Designing a minibinder against ADP-ribosylation/crystallin J1

The target was bacterial ADP-ribosylation/crystallin J1: METITCYRPTGQKELDLVEASGFKKWPPRLPEQPIFYPVTNEQYAFELTQWNVTDFGKGYVTRFEVNKAFMARYPLKTVGAKGHTEWWIPAEDLDELNENIVGKIEVIGYVE

The starting binder had this sequence: GSEEERKEEIENAIEAAEELLEIMEKKGVSKRYIRKFKRLIKKAKKKGDKAKAYIRIIYLSGNIELLEQ

Here is the predicted structure of the unmutated complex.
């Protein structure tokens, strides 16, 4: 099975919920949050985490593998510089994304 | 980066934020959140790199409330 490596900057509250799931699931989006945004690379995830720390006090970078065929359904968007690329996954599809995670969601970095 | 690369970078960020705004409006996100997000896009258009960071934090985190502080 082929997978795509995804990254996500996150805060303590979301990470606590991920941990409670056994590091297997992202929690549902709030009604105001129509999109879930995995990013394509570690460098971008750390850059976002650094910006996030200014407002939240600390942040984490996570990494997880997703079934390649599932991720192929969604557009890859460039939302800044060349390396600022991410998928836009509708919130209603997040349960299905969670079913397509291979292995566990890993914490690979911490910024405070 | 060149000034042209910086301008393209900012344009990409603003375009993405405006696309997200359209999605929020179609999904029926509250007018309070829509107004806050519109204000942040307006600030981004005036502030360059700092505003780009704000937009990216907002829509990646989904936490508009924290960025207004």
């Amino acid at each position: 099975m082929e997978t795509i490596t995804c990254y996500r900057p996150t805060g303590q509250k979301e990470l606590d919920l991920v941990e409670a799931s056994g590091f297997k699931k992202w929690p549902p989006r709030l009604p105001e949050q129509p999109i879930f945004y995995p990013v394509t690379n570690e460098q971008y995830a750390f850059e976002l985490t650094q910006w996030n720390v200014t407002d939240f006090g600390k942040g984490y970078v996570t990494r997880f593998e997703v079934n390649k065929a599932f991720m192929a359904r969604y557009p890859l968007k460039t939302v800044g510089a060349k390396g600022h690329t991410e998928w836009w996954i509708p919130a209603e599809d997040l349960d299905e994304l969670n079913e397509n995670i291979v292995g566990k969601i890993e914490v690979i970095g911490y910024v405070e | 980066g060149s000034e042209e690369e910086r301008k393209e970078e900012i344009e990409n960020a603003i375009e993405a934020a405006e696309e997200l705004l359209e999605i929020m409006e179609k999904k029926g996100v509250s007018k309070r959140y829509i107004r806050k997000f519109k204000r942040l896009i307006k600030k981004a258009k005036k502030k360059g790199d700092k505003a780009k960071a704000y937009i990216r934090i907002i829509y990646l985190s989904g936490n508009i409330e924290l960025l207004e502080q």

Every structure described here, and every conclusion about binding, came from computational prediction rather than measurement.

The first design made two swaps in the binder's third helix, A51→V/G62→H, and predicted binding was essentially unchanged. Position 51 had no stable contact with the target as either alanine or valine. Glycine 62 had only grazed the target's R29, whereas histidine rested against its Y37. That contact brought no evident benefit, so the starting sequence remained the working design.

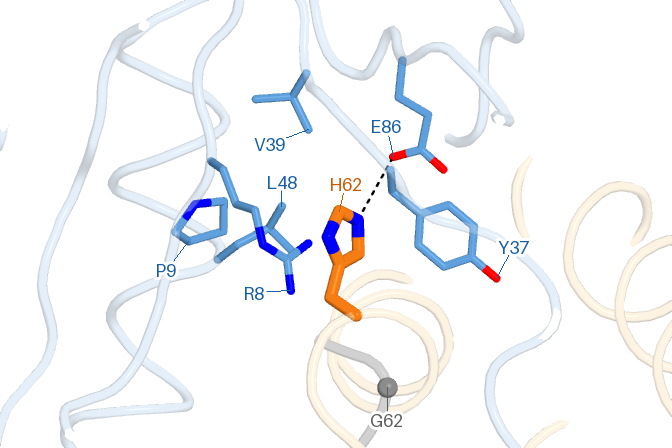
G62→H is shown near target Y37 and E86, with the old binder laid onto the new pose, the old side chain gray, the new one orange and target residues blue. These views use one predicted model apiece and draw its polar contacts as dashes; the text goes by what most predictions agree on, which may be fewer bonds.

In the first helix, E9→A came out about level in the prediction. Alanine lay against the target's G80 and A81, as glutamate had, suggesting that this loop did not need a charged partner. The pose shifted and binder I64 met target L30, but the swap was not kept.

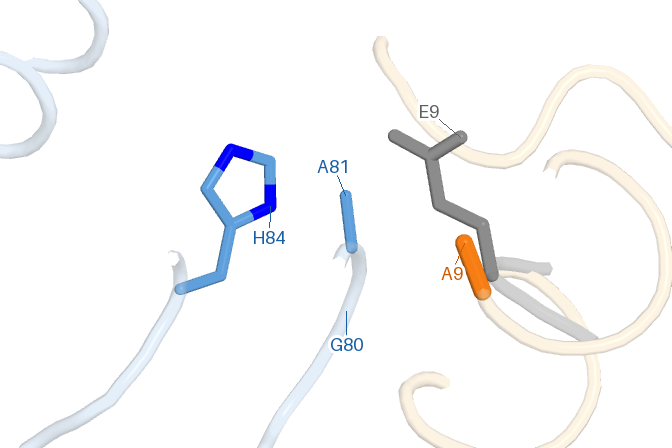
E9→A is shown beside target G80, A81 and H84.

G62→H on its own left predicted binding much as it was. In place of glycine's faint touch on target R29, histidine leaned on target Y37 and hydrogen-bonded to E86. Even an added hydrogen bond was not enough to displace the working design.

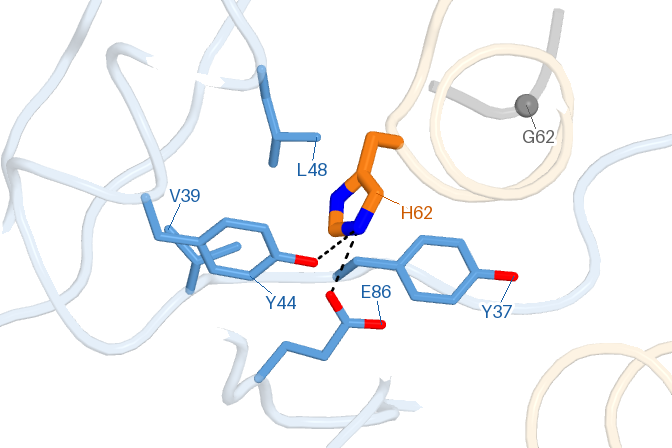
G62→H is shown near target Y37, L48 and E86, with the old binder overlaid on the new pose.

With I57→V/Y59→D, both in the third helix, the prediction hardly moved. Position 57 made no lasting contact before or after. Tyrosine 59 had touched target Y37 and V79 and hydrogen-bonded to E86, while aspartate only brushed Q33. The binder shifted, bringing its L20 against target I35. Apparently the tyrosine contributed little, or the new pose made up for its loss.

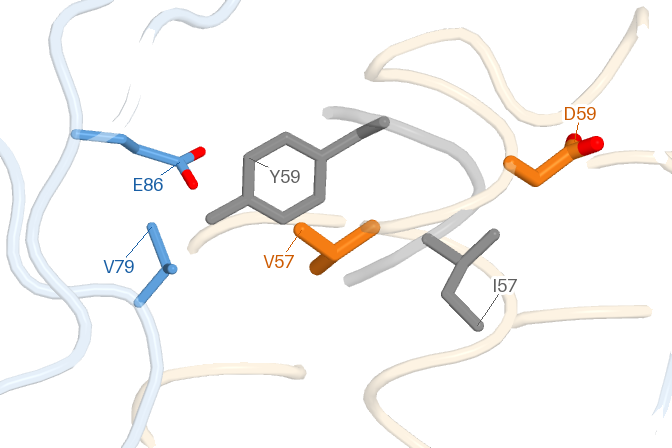
Y59→D/I57→V is shown with target V79 and E86, the old binder superimposed on the new pose.

A13→V/Y33→F, in the first and second helices, also left predicted binding unchanged. Valine skimmed target V79 and G80 just as alanine had, and phenylalanine kept tyrosine's contact with target E32 without the hydroxyl. The binder's tail gained contacts, including a salt bridge from its E68 to target K13, to no clear advantage.

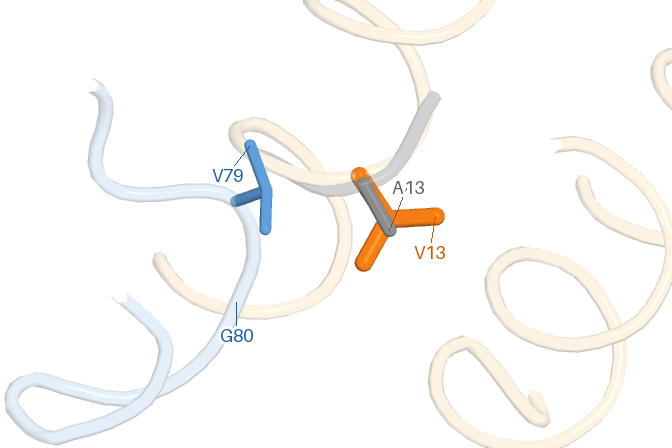
A13→V is shown next to target V79 and G80.

Y59→W finished about even with the working design, still the starting sequence. Tryptophan gave up tyrosine's contacts with target Y37, V79 and E86 and settled against R8, P9 and L48. The larger ring seemed to trade one patch for another of similar worth.

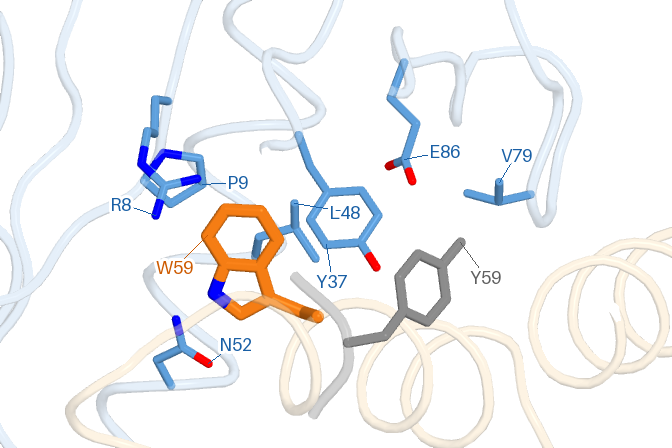
Y59→W is shown among target R8, P9, Y37, L48, V79 and E86.

I55→Q/Y59→F, in the third helix, came out far ahead in the prediction. Isoleucine 55 had lacked a steady partner, but glutamine lay against target W51 and hydrogen-bonded to H84. Phenylalanine, with no hydroxyl to offer target E86, moved to the nonpolar side chains of P9, L48 and W51. As the pose shifted, binder N12 reached target T78, binder K52 met target W51, and binder S61 hydrogen-bonded to target Y37.

Gathering the helix around W51 plausibly drove the gain, though neither swap was tested alone. This became the working design.

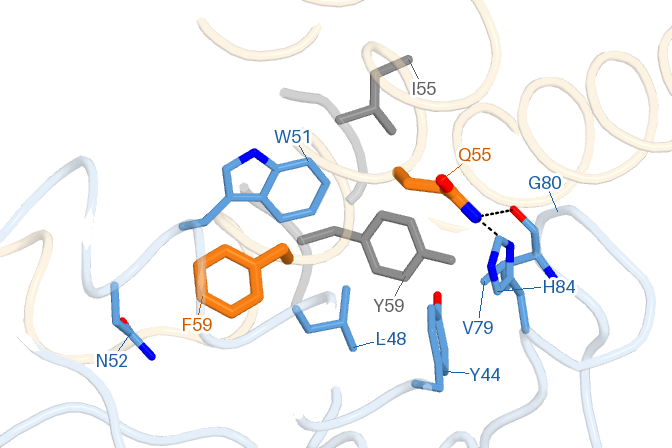
Y59→F/I55→Q is shown with target L48, W51 and H84.

On this background, G62→H reduced predicted binding. Glycine's backbone had now been hydrogen-bonding to target R8 and R29. Histidine bonded to R8 and Q33 instead and pressed against Y37, while binder I58 lost that tyrosine and binder Q55 lost target H84. A ring tolerated in the earlier pose may have crowded its neighbours in this one.

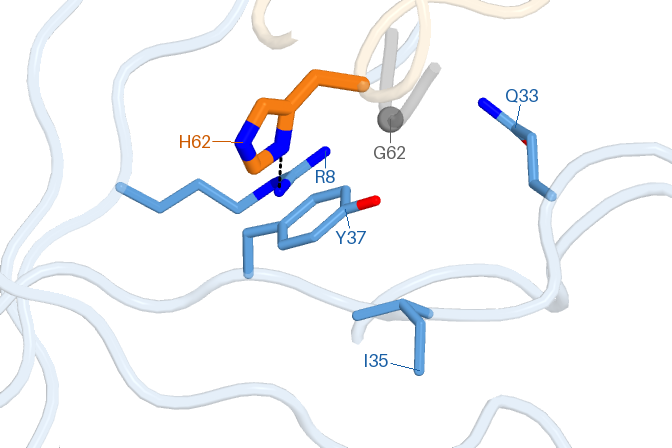
G62→H is shown among target R8, Q33, I35 and Y37.

F59→T/G62→N made no real difference to predicted binding. Threonine held on to target W51 but let go of P9 and L48, and asparagine hydrogen-bonded to target R8 and, through its backbone, Q33. The ring at 59 was therefore dispensable in this pairing, perhaps because asparagine compensated. Neither swap was carried forward.

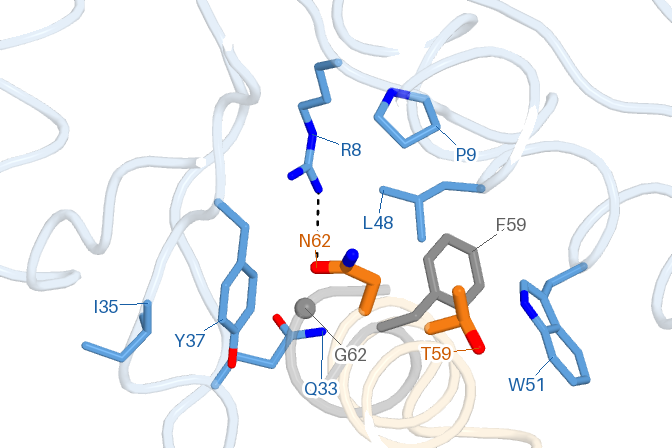
G62→N/F59→T is shown with target R8, Q33, L48 and W51.

R56→F/F59→T fell far behind in the prediction. Arginine 56, in the third helix, had lain along target W51 and formed a salt bridge with D55, whereas phenylalanine found no stable partner. Threonine 59 this time only grazed the target's N52 and F56. Losing the arginine was a likely cause, although both swapped positions had come away from W51.

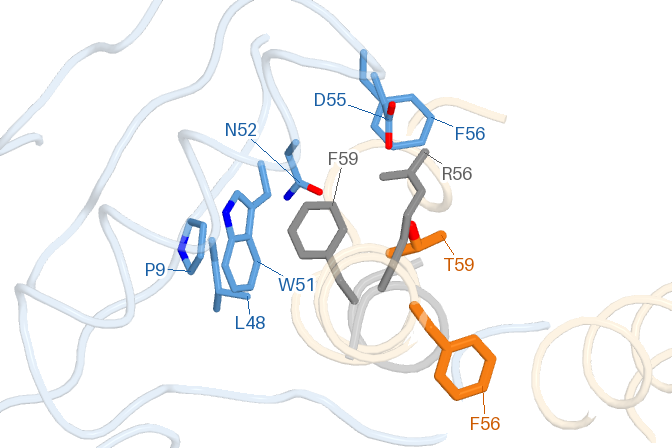
F59→T/R56→F is shown near target W51, N52, D55 and F56.

One helical turn away, the single swap K52→Y greatly reduced predicted binding. Lysine had rested on target W51, but tyrosine made no lasting contact. The pose shifted, binder Q55 slipped off W51, and binder I58 and S61 lost their contacts with target Y37. Lysine's flexible chain probably fitted along the tryptophan in a way the rigid ring could not.

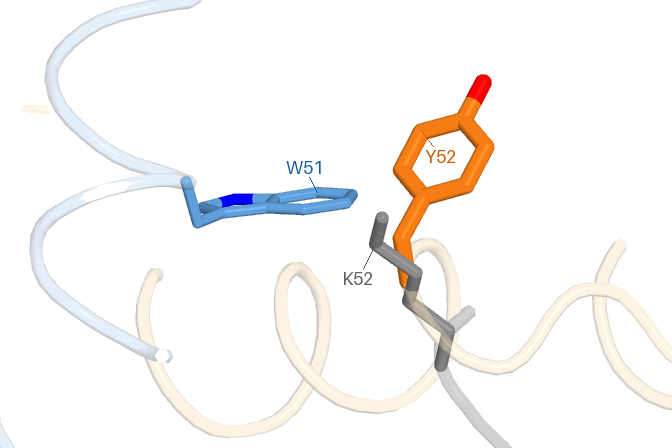
K52→Y is shown beside target W51.

Predicted binding stayed about the same with G62→Q. Glutamine replaced glycine's backbone bonds to target R8 and R29 with a side-chain bond to R8, a backbone bond to Q33 and contact with Y37. Histidine had found the same partners and fared worse, so these contacts did not explain the difference, though glutamine's flexibility might. The working design kept its glycine.

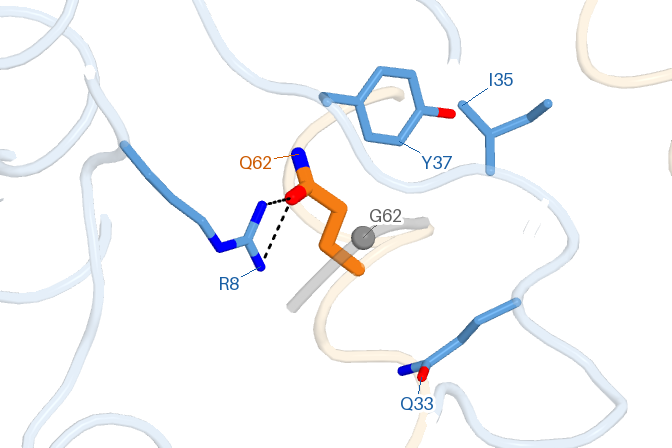
G62→Q is shown among target R8, Q33, I35 and Y37.

N12→Y/I64→S, in the first helix and the tail loop, cut predicted binding sharply. Asparagine had fitted against target T78, V79 and G80 and hydrogen-bonded to the G80 backbone, whereas the bulkier tyrosine merely skimmed them. Isoleucine had nestled against target E14 and L30, which the small, polar serine scarcely reached. Either loss, or both, could have been responsible.

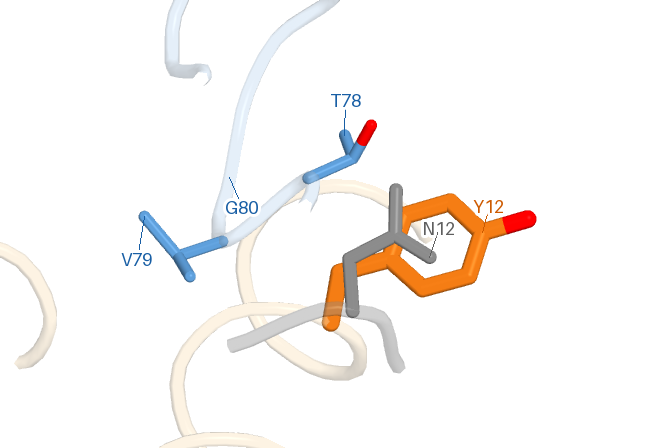
N12→Y is shown along target T78, V79 and G80.

E9→A, now made alongside Q55 and F59, improved predicted binding. Alanine touched target G80 and A81 just as glutamate had, so the local contacts did not explain the gain. Farther off, binder L20 met target P34, and binder Q55 exchanged its hydrogen bond to target H84 for one to E47, moving its packing from W51 to L48. A small, uncharged residue may have suited the loop better in this pose. A swap that had been neutral earlier thus joined the working design.

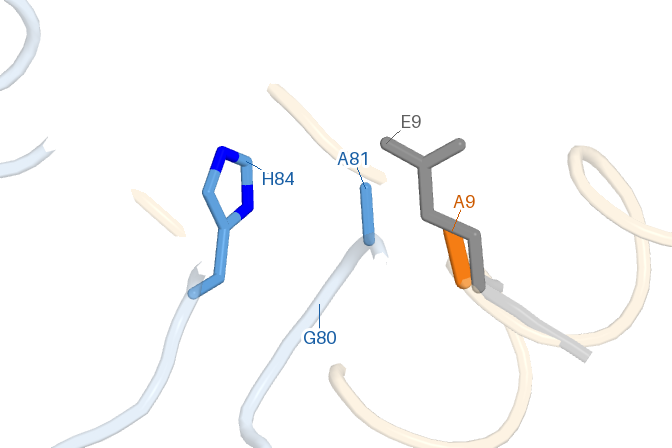
E9→A is shown beside target G80, A81 and H84.

K52→W/L60→K, in the third helix, came out far behind that design in the prediction. Tryptophan retained lysine's contact with target W51, and position 60 went from brushing target Q33 to brushing D55. Binder Q55 lost its hydrogen bond to target E47, and binder S61 its backbone bond to target Q33. The result fitted the idea that rings were awkward at 52, but the new charge at 60 could also have mattered.

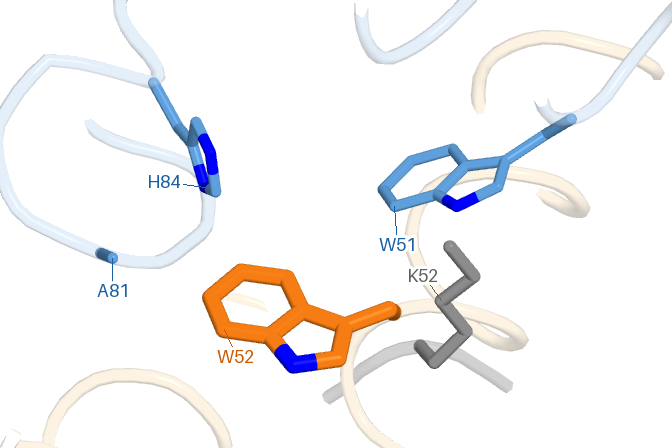
K52→W is shown with target W51, A81 and H84.

Predicted binding was reduced by K27→R/N63→T. In the first helix, arginine preserved lysine's salt bridge with target E92. In the tail loop, threonine kept the backbone bond to target Q33 but traded asparagine's hydrogen bond to N52 for contact with F56. That made position 63 the likelier cause, its shorter, branched side chain perhaps unable to reach N52.

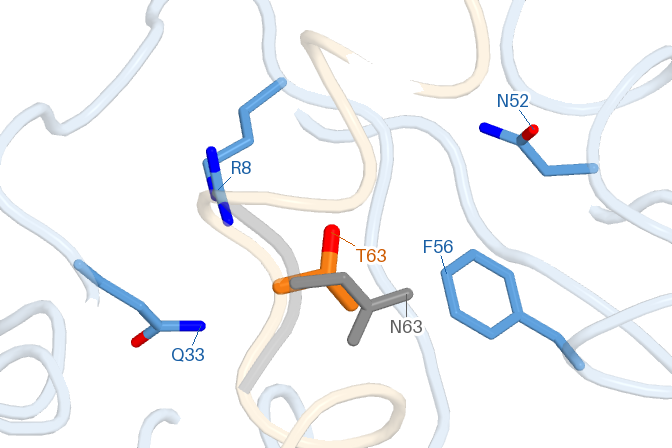
N63→T is shown among target R8, Q33, N52 and F56.

L20→M/E65→S came out behind in the prediction. In the first helix, methionine stayed on target W88 but left leucine's other partner, P34, for I35 and Y37. In the tail, glutamate had hydrogen-bonded to the backbone of target K13 and lain against K13 and F56, whereas serine held nothing steadily. Serine was probably too short, though the methionine may have shared the blame.

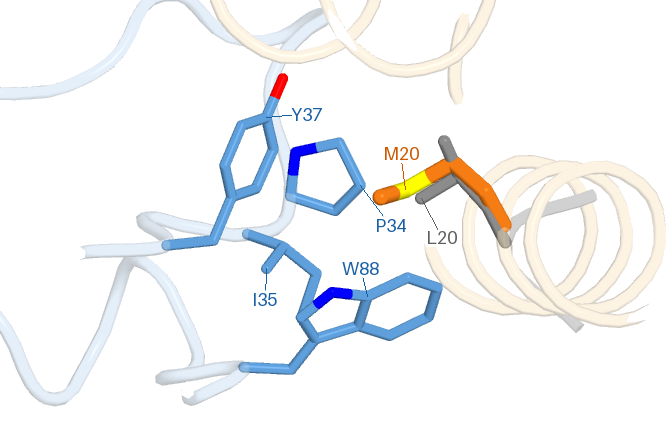
L20→M is shown with target P34, I35, Y37 and W88.

F59→V brought a large reduction in predicted binding. Phenylalanine had spanned target L48 and W51, while valine only grazed N52, D55 and F56. Binder Q55 also lost its bond to target E47, and binder G62 its bond to target R29. Being nonpolar was evidently not enough at 59, and keeping hold of W51 seemed to matter in this pose.

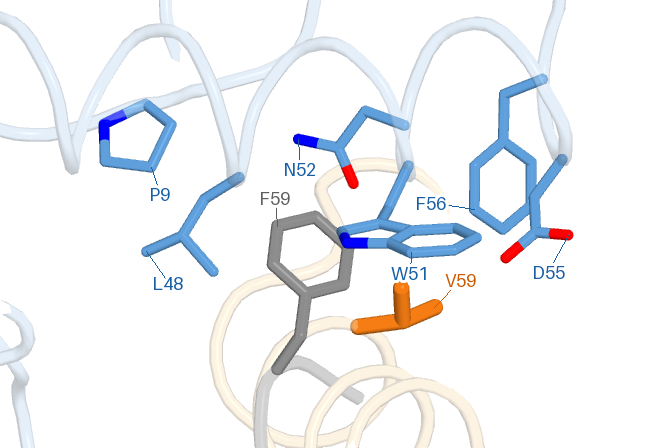
F59→V is shown near target L48, W51, N52, D55 and F56.

The best design overall carried E9→A/I55→Q/Y59→F. It came out far ahead of the start in the prediction, with a confidently modelled interface, and its sequence was: GSEEERKEAIENAIEAAEELLEIMEKKGVSKRYIRKFKRLIKKAKKKGDKAKAYQRIIFLSGNIELLEQ

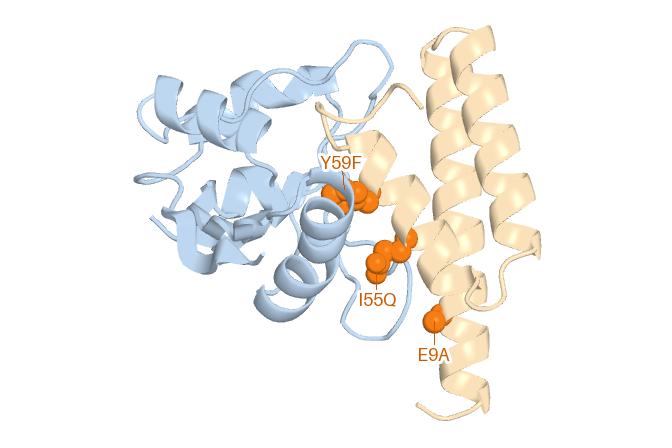
The whole final complex is shown with the target pale blue, the binder pale orange and the side chains of E9→A/I55→Q/Y59→F as orange spheres.

So what did this target want from a binder? The predictions favored a third helix gathered around target L48 and W51. That meant long, flexible side chains at binder K52 and R56, the latter also pairing with target D55, and a hydrogen-bonding glutamine at 55 together with phenylalanine at 59. Glycine served well at binder position 62, where glutamine was also tolerated, as was asparagine paired with threonine 59.

In the first helix, the predictions favored a small alanine at 9 and a compact, polar asparagine at 12 against the target's loop from T78 to A81, with leucine at 20 against target P34 and W88. In the tail, they favored asparagine at 63 for target N52, nonpolar isoleucine at 64 for target L30, and the reach of glutamate at 65 for target K13. The evidence for positions 12, 20, 55, 56 and 63 to 65 came only from paired swaps.

In the favored pose, the predictions argued most directly against tyrosine at binder position 52, valine at 59 and histidine at 62. More tentatively, they argued against bulky rings at 12 and 56, and against trimming positions 64 and 65 to serine.